Client: The target is a DUF7344 domain-containing protein from Halopelagius, possibly just one domain of it: MTTCGGDSPESEGPPLALDTVLEILSHHHRRDLFRLFREESTKVVDFERCVSHLVERERERTGQIPGPDHLRITLHHVHLPKLSHAGLVTYDESAETLRYHRDEGIEEWLGLIESEGDGE

The starting design is a 68-residue minibinder: SEVEALYRRVLRLIRRFEREFGGDNPRARRVVRRVRRLAREARDGDDAEALRDLIELLRLFFRAFRRQ

The two are predicted to dock like this:
């Protein structure tokens, strides 16, 4: 028996366990990042674009503009390590970009909890 | 404490979720088990923000499962 050889997608790892998916999706900033990745035409997004997106989402949520330095710190020290450990994101330090590795479980569960035509 | 109060709130919400959806829906039962585990971890880590995030996630799940 041979595996199908040609062009196995490099992101074709086993699906994430449900505990991992739910833990990743439990934080609203991580949900906001996946929404950004879904909206972008490429899988590579500038780190500062991610920060701006989180600032905008928090302003909509609270009516206040959060300090972007706090969001940079939590993105670097909390969210990126979790996303990288799960294989969902690769951070390129020299380019300061995030590469999103699409996971079917994340997309499925995020889609389930969002009302796509609803917007809110 | 605030963490304990939030933890109890998560437990109340997840028990309601289980009553409403858990009888006929294996996905709902999986959500219940995993959210309970995440809530315990957040309580044990004294992480009020994580518990608030779980409350919001459960509200989203209530809406989603009712739409089915």
């Amino acid at each position: 028996m041979t595996t199908c050889g040609g062009d196995s997608p490099e992101s074709e790892g086993p699906p994430l366990a449900l505990d991992t998916v739910l833990e990743i999706l439990s934080h609203h900033h991580r949900r906001d990042l996946f929404r950004l990745f879904r909206e972008e035409s490429t899988k590579v997004v500038d780190f500062e674009r991610c920060v701006s997106h989180l600032v905008e989402r928090e302003r909509e949520r609270t009516g206040q503009i959060p300090g972007p330095d706090h969001l940079r710190i939590t993105l670097h020290h909390v969210h990126l390590p979790k996303l990288s450990h799960a294989g969902l994101v690769t951070y390129d330090e020299s380019a300061e970009t995030l590469r999103y590795h699409r996971d079917e479980g994340i997309e499925e569960w995020l889609g389930l909890i969002e009302s796509e035509g609803d917007g809110e | 404490s605030e963490v304990e109060a939030l933890y109890r709130r998560v437990l109340r919400l997840i028990r309601r979720f289980e009553r409403e959806f858990g009888g006929d829906n294996p996905r709902a039962r999986r959500v219940v088990r995993r959210v309970r585990r995440l809530a315990r971890e957040a309580r044990d880590g004294d992480d009020a923000e994580a518990l608030r995030d779980l409350i919001e996630l459960l509200r989203l799940f209530f809406r989603a499962f009712r739409r089915q």

Where do they meet?

Consultant: The binder's second and third helices lie against a largely helical site. Target Leu18, Leu22, Trp109, Leu112 and Ile113 offer a hydrophobic surface, accompanied by acidic Asp19, Glu23 and Glu108 and polar Ser26, His27 and His28. All structures and binding effects here are model predictions, not experimental findings. Each mutant is compared with the reference, the best design so far.

Client: The first mutant is L54A. Binder Leu54, in helix 3, only grazes target Ser26.

Consultant: The calculation strongly disfavors it, and no reliable pose emerges. So marginal a contact hardly explains that; the leucine may support the binder's own helix packing.

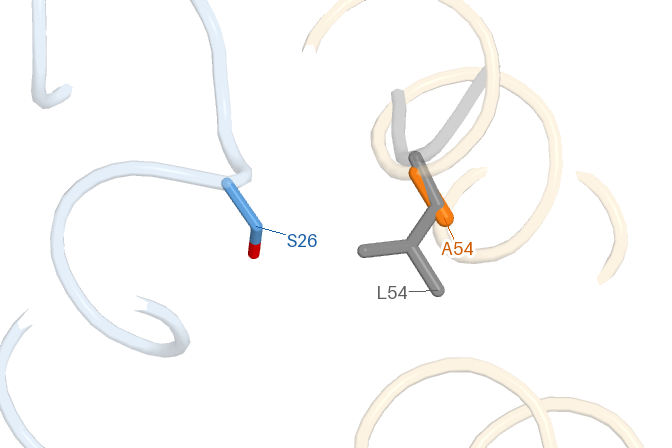
L54A overlaid on the reference pose near target Ser26, with the old side chain gray, the new one orange and target residues blue. Throughout, dashed lines are the polar contacts of just the one model drawn; the text goes by what most predictions agree on, which may be fewer bonds.

Client: What about L38R? Leu38, in helix 2, rests against target Leu22 and Glu23.

Consultant: It is heavily disfavored, leaving the binder's placement uncertain. Arginine could in principle pair with Glu23, but probably makes a poor partner for hydrophobic Leu22.

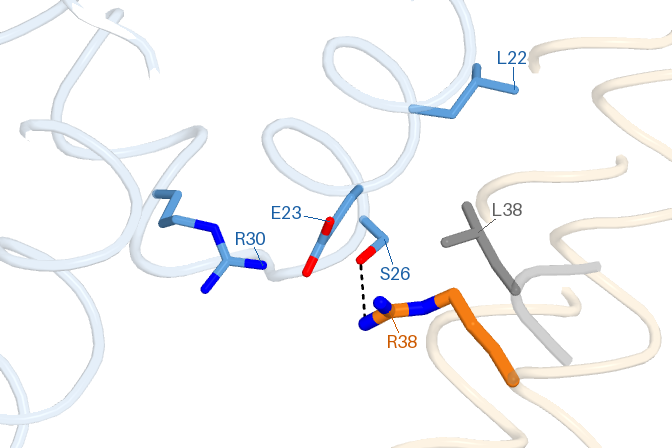
L38R with target Leu22, Glu23 and Ser26.

Client: Take R27L+E49T+L60F. Arg27 in helix 2 forms a salt bridge with target Glu108 and lies against Trp109. In helix 3, Glu49 brushes target His27 and His28, and Leu60 meets Ile113.

Consultant: This combination is strongly disfavored, with no dependable complex. Leucine cannot keep the salt bridge and phenylalanine needs more room, but their effects cannot be separated.

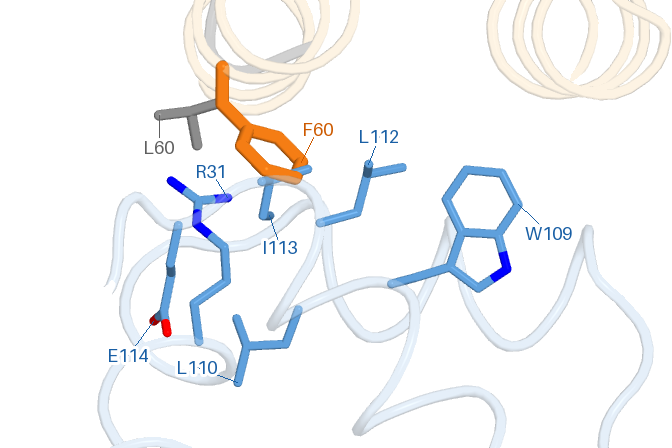
L60F overlaid on the reference pose, with target Arg31, Trp109 and Ile113.

Client: And E18A+R30L+R34D? Binder Glu18, in helix 1, has no lasting target contact. In helix 2, Arg30 touches target Leu18, while Arg34 touches Leu18, Asp19 and Leu22 and pairs with Asp19's charge.

Consultant: The calculation strongly favors it, so all three substitutions enter the reference. Ala18 stays off the interface, Leu30 meets target Leu18, and Asp34 touches Leu18 and Asp19, without the salt bridge or the Leu22 contact. Leucine against leucine is a plausible gain, and an arginine-rich helix may benefit from less internal repulsion, but no single substitution can take the credit.

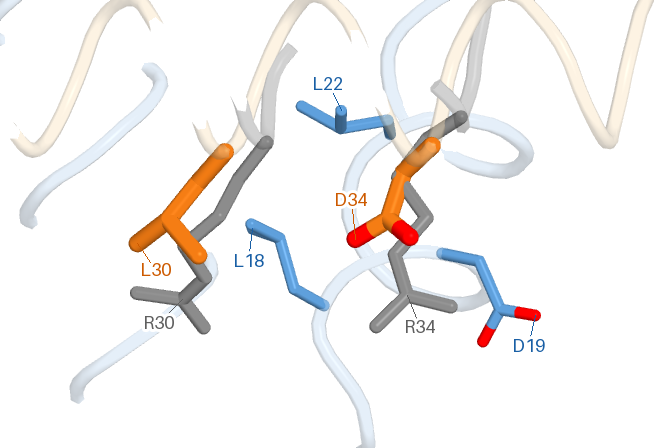
R34D and R30L with target Leu18, Asp19 and Leu22.

Client: How does L30I fare at that contact with target Leu18?

Consultant: It is sharply disfavored, and the pose becomes unreliable. Isoleucine is just as hydrophobic but branches next to the backbone, which may spoil the fit or strain the helix.

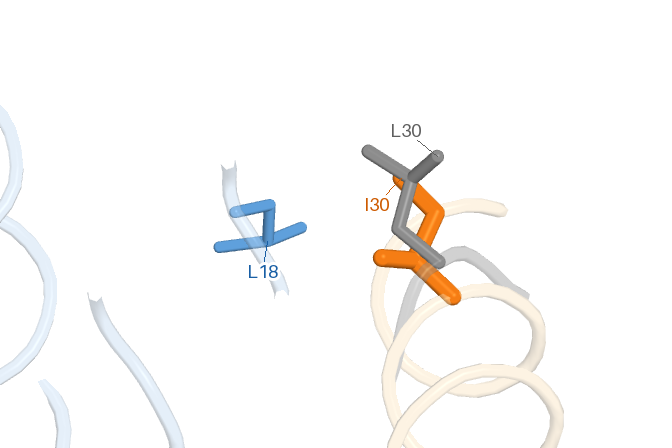
L30I with target Leu18.

Client: Next is D53E. Asp53, in helix 3, sits against target Ser26 and His27.

Consultant: The calculation disfavors it by a wide margin. Glu53 keeps His27 and hydrogen-bonds to His28 but leaves Ser26, while binder Asp34 ends up close to the like charge of target Asp19. The extra length may shift the binder, costing more than the hydrogen bond returns.

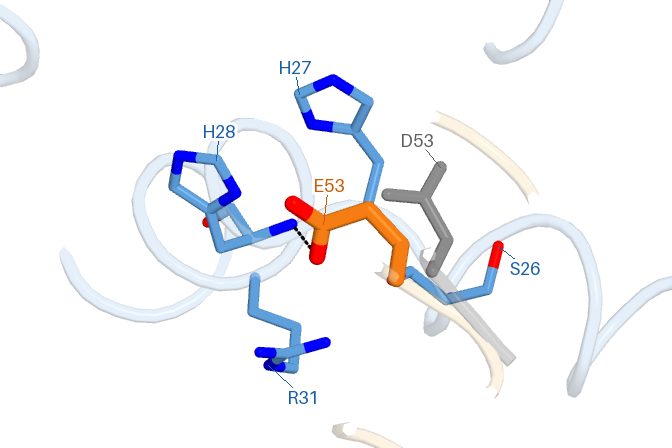
D53E with target Ser26, His27 and His28.

Client: What happens with A64V, where the helix 3 alanine contacts target Leu112?

Consultant: That mutant is strongly disfavored and has no trustworthy placement. The helix probably comes too close to the target here for a branched side chain.

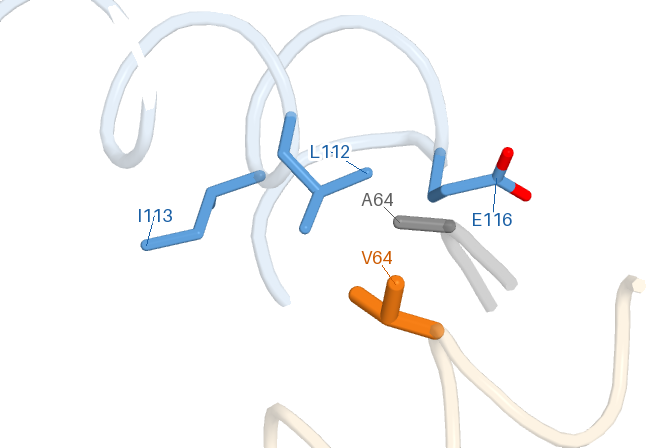
A64V with target Leu112, Ile113 and Glu116.

Client: Consider R67G. Arg67, at the end of helix 3, touches target Ser115 and forms a salt bridge with Glu116.

Consultant: It is plainly disfavored, though less severely. Gly67 makes no persistent contact. The binder likely loses a hold on the target's acidic tail, and glycine may also fray the helix.

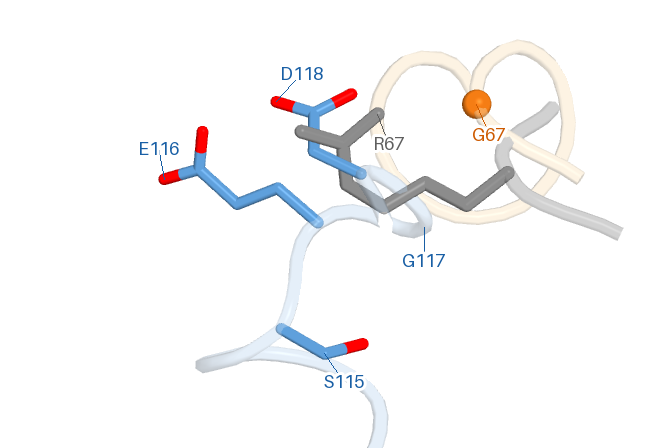
R67G with target Ser115, Glu116, Gly117 and Asp118.

Client: Now D34K+F61L+R67F. Asp34 touches target Leu18 and Asp19, and Arg67 pairs with Glu116. Phe61, in helix 3, spans target Leu22, Trp109, Leu112 and Ile113.

Consultant: Together they are heavily disfavored. Lys34 leaves Leu18 and gains a salt bridge with Glu23, but Leu61 retains only Trp109, and Phe67 scarcely reaches Glu116. Binder Leu38 also loses Leu22, and Asp53 loses Ser26 and His27. An underfilled hydrophobic center is a reasonable suspect, though not isolated.

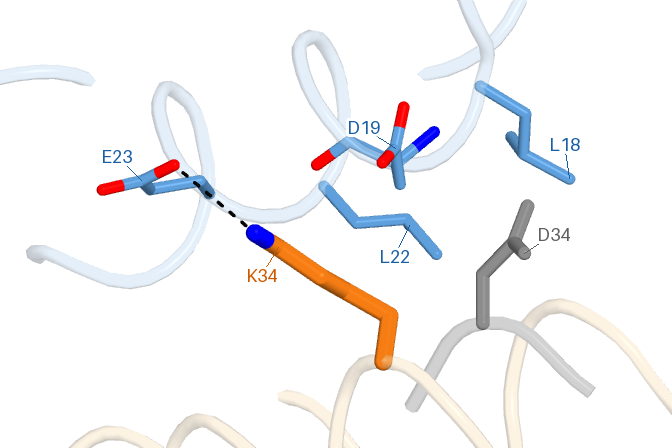
D34K with target Leu18, Asp19, Leu22 and Glu23.

Client: What of R27K+D34E+L57F? Arg27 engages target Glu108 and Trp109, Asp34 meets Leu18 and Asp19, and Leu57 in helix 3 covers Leu22 and Ser26.

Consultant: The calculation strongly disfavors the set. Lys27 keeps Trp109 without the salt bridge, and Glu34 touches Leu22 while approaching acidic Asp19 and Glu23. Phe57 adds Leu25 and Ile113, yet binder Asp53 comes away from Ser26 and His27. The ring may prop the interface open, so added contacts need not mean a better fit.

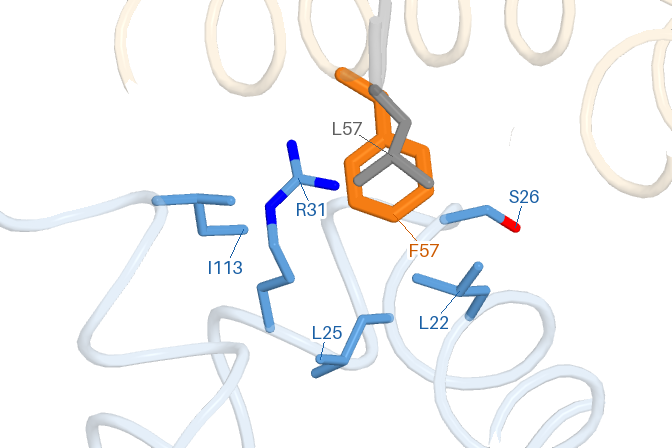
L57F with target Leu22, Leu25, Ser26 and Ile113.

Client: R27I+L30Y+L38E changes three helix 2 contacts: with target Glu108 and Trp109, with Leu18, and with Leu22 and Glu23, respectively.

Consultant: This mutant is sharply disfavored, with no credible docking. It removes a positive charge, enlarges Leu30 and introduces an acid where Leu38 faced Glu23. Any of these could contribute.

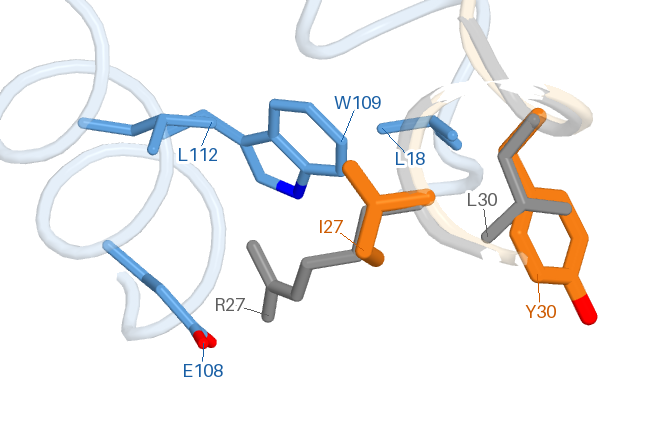
R27I and L30Y overlaid on the reference pose, with target Leu18, Glu108 and Trp109.

Client: How about R27K+R37Y+F65V? Arg27 pairs with target Glu108 beside Trp109, Arg37 in helix 2 pairs with Asp19, and Phe65 in helix 3 leans on Leu112.

Consultant: It is disfavored by a large margin. Lys27 preserves both contacts, but Tyr37 touches Asp19 without a salt bridge, and Val65 has no stable target contact. Those two losses are the likelier causes.

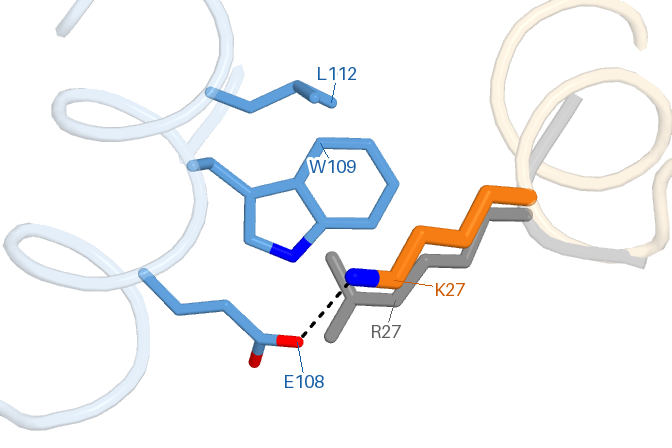
R27K with target Glu108, Trp109 and Leu112.

Client: Then L30Y+V31K+L60F. Leu30 meets target Leu18, its neighbor Val31 meets Trp109, and Leu60 meets Ile113.

Consultant: The calculation heavily disfavors it and settles on no clear pose. Two larger rings and a new charge may overwhelm a surface suited to compact hydrophobic side chains, though individual effects are unknown.

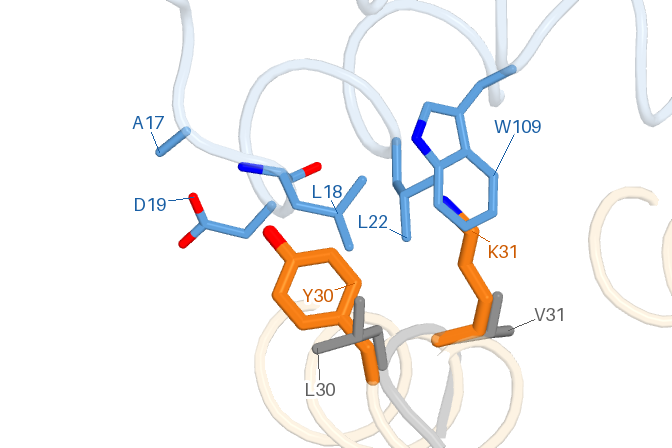
V31K and L30Y overlaid on the reference pose, with target Leu18, Leu22 and Trp109.

Client: What does R27S do alone, given the arginine's contacts with target Glu108 and Trp109?

Consultant: Serine is strongly disfavored. The salt bridge disappears and only a glancing contact with Trp109 remains, suggesting that this position needs reach, positive charge or both.

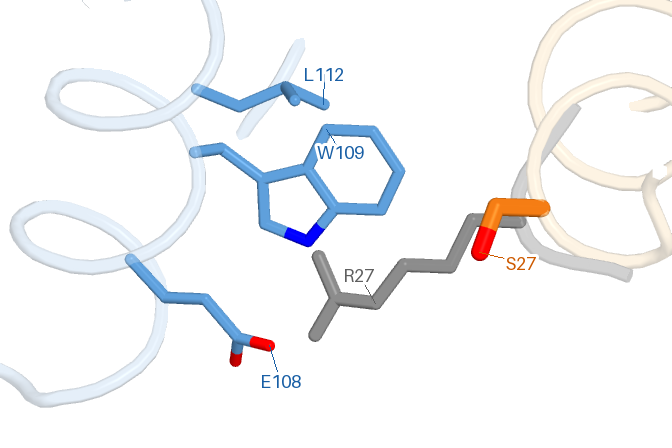
R27S with target Glu108, Trp109 and Leu112.

Client: And L38W, replacing the leucine against target Leu22 and Glu23?

Consultant: It is sharply disfavored, and the complex is poorly defined. Tryptophan is hydrophobic but much bulkier. Together with the arginine result, this suggests a space suited to leucine's size as well as its chemistry.

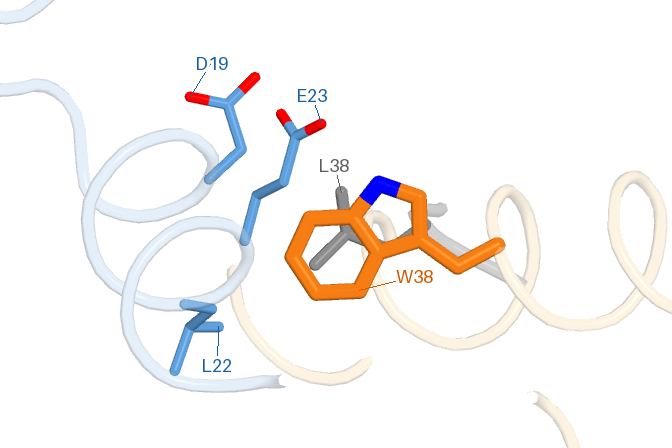
L38W with target Asp19, Leu22 and Glu23.

Client: D34N removes the charge from the aspartate touching target Leu18 and Asp19. What follows?

Consultant: The calculation is essentially indifferent, so Asp34 stays. Asn34 keeps both contacts and adds a hydrogen bond to Asp19's backbone, without evident benefit. Negative charge seems unnecessary here.

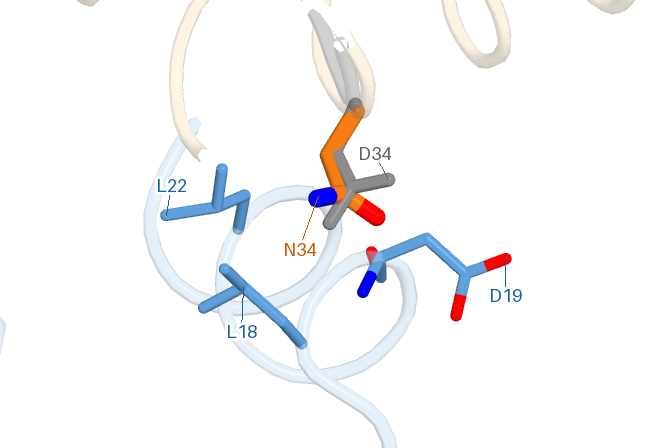
D34N with target Leu18, Asp19 and Leu22.

Client: What about R27K by itself, at the contact with target Glu108 and Trp109?

Consultant: It is clearly favored by the calculation and joins the reference. Lys27 keeps the salt bridge and still lies against Trp109, so the contacts do not explain the gain; its slimmer tip may fit more easily. The earlier mutants containing it probably suffered from their accompanying substitutions.

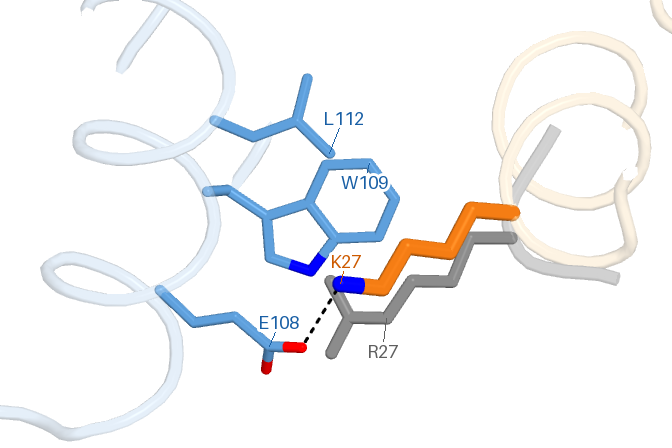
R27K with target Glu108, Trp109 and Leu112.

Client: Take D34E+D53N+R63A. Asp34 touches target Leu18 and Asp19, Asp53 touches Ser26 and His27, and Arg63 in helix 3 forms a salt bridge with Glu116.

Consultant: The set is neither favored nor disfavored, and the reference stands. Glu34 keeps its neighbors despite sitting near Asp19's like charge, Asn53 keeps both contacts, and Ala63 loses touch with the target. Unless effects cancel, Arg63's bridge is dispensable and length matters more than charge at position 53.

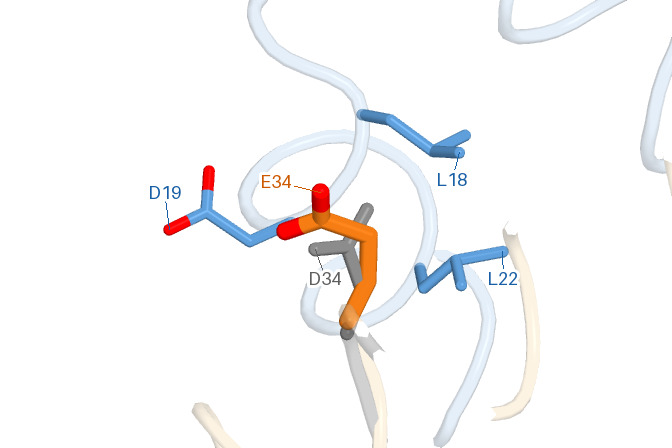
D34E with target Leu18, Asp19 and Leu22.

Client: Which design comes out best overall?

Consultant: The one carrying E18A+R27K+R30L+R34D, which the calculation strongly favors over the start and which has a confidently predicted interface: SEVEALYRRVLRLIRRFAREFGGDNPKARLVVRDVRRLAREARDGDDAEALRDLIELLRLFFRAFRRQ

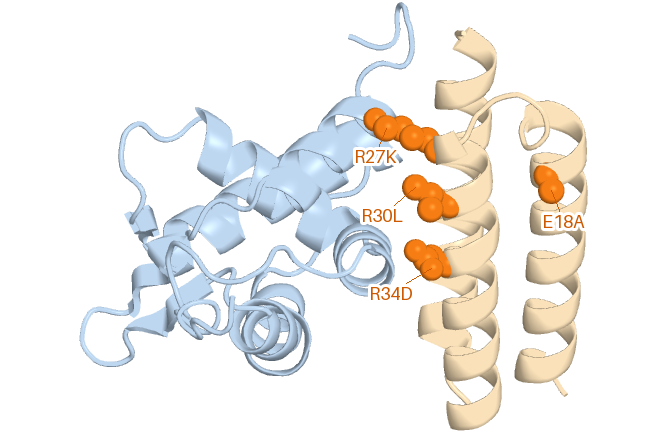
The final complex, with the target pale blue, the binder pale orange and side chains that differ from the start as orange spheres.

Client: So what does this target want from a binder?

Consultant: The predictions favor a closely fitted hydrophobic center. Binder Phe61 spans target Leu22, Trp109, Leu112 and Ile113, surrounded by Val31, Leu38, Leu57, Leu60 and Phe65, with Leu30 against target Leu18. Single substitutions support keeping leucine at binder positions 30, 38 and 54 and alanine at 64; evidence for the other hydrophobic positions comes only from combinations.

Around that center, they favor positive side chains facing the target's acids: Lys27 at Glu108, Arg67 near Ser115 and Glu116, and, less certainly, Arg37 at Asp19. Binder position 53 appears to suit a short polar residue beside target Ser26 and His27, while 34 accepts aspartate or asparagine.

The predictions argue against bulk or charge at 38, branching near the backbone at 30 and 64, lengthening 53, and cutting back 27, 54 or 67.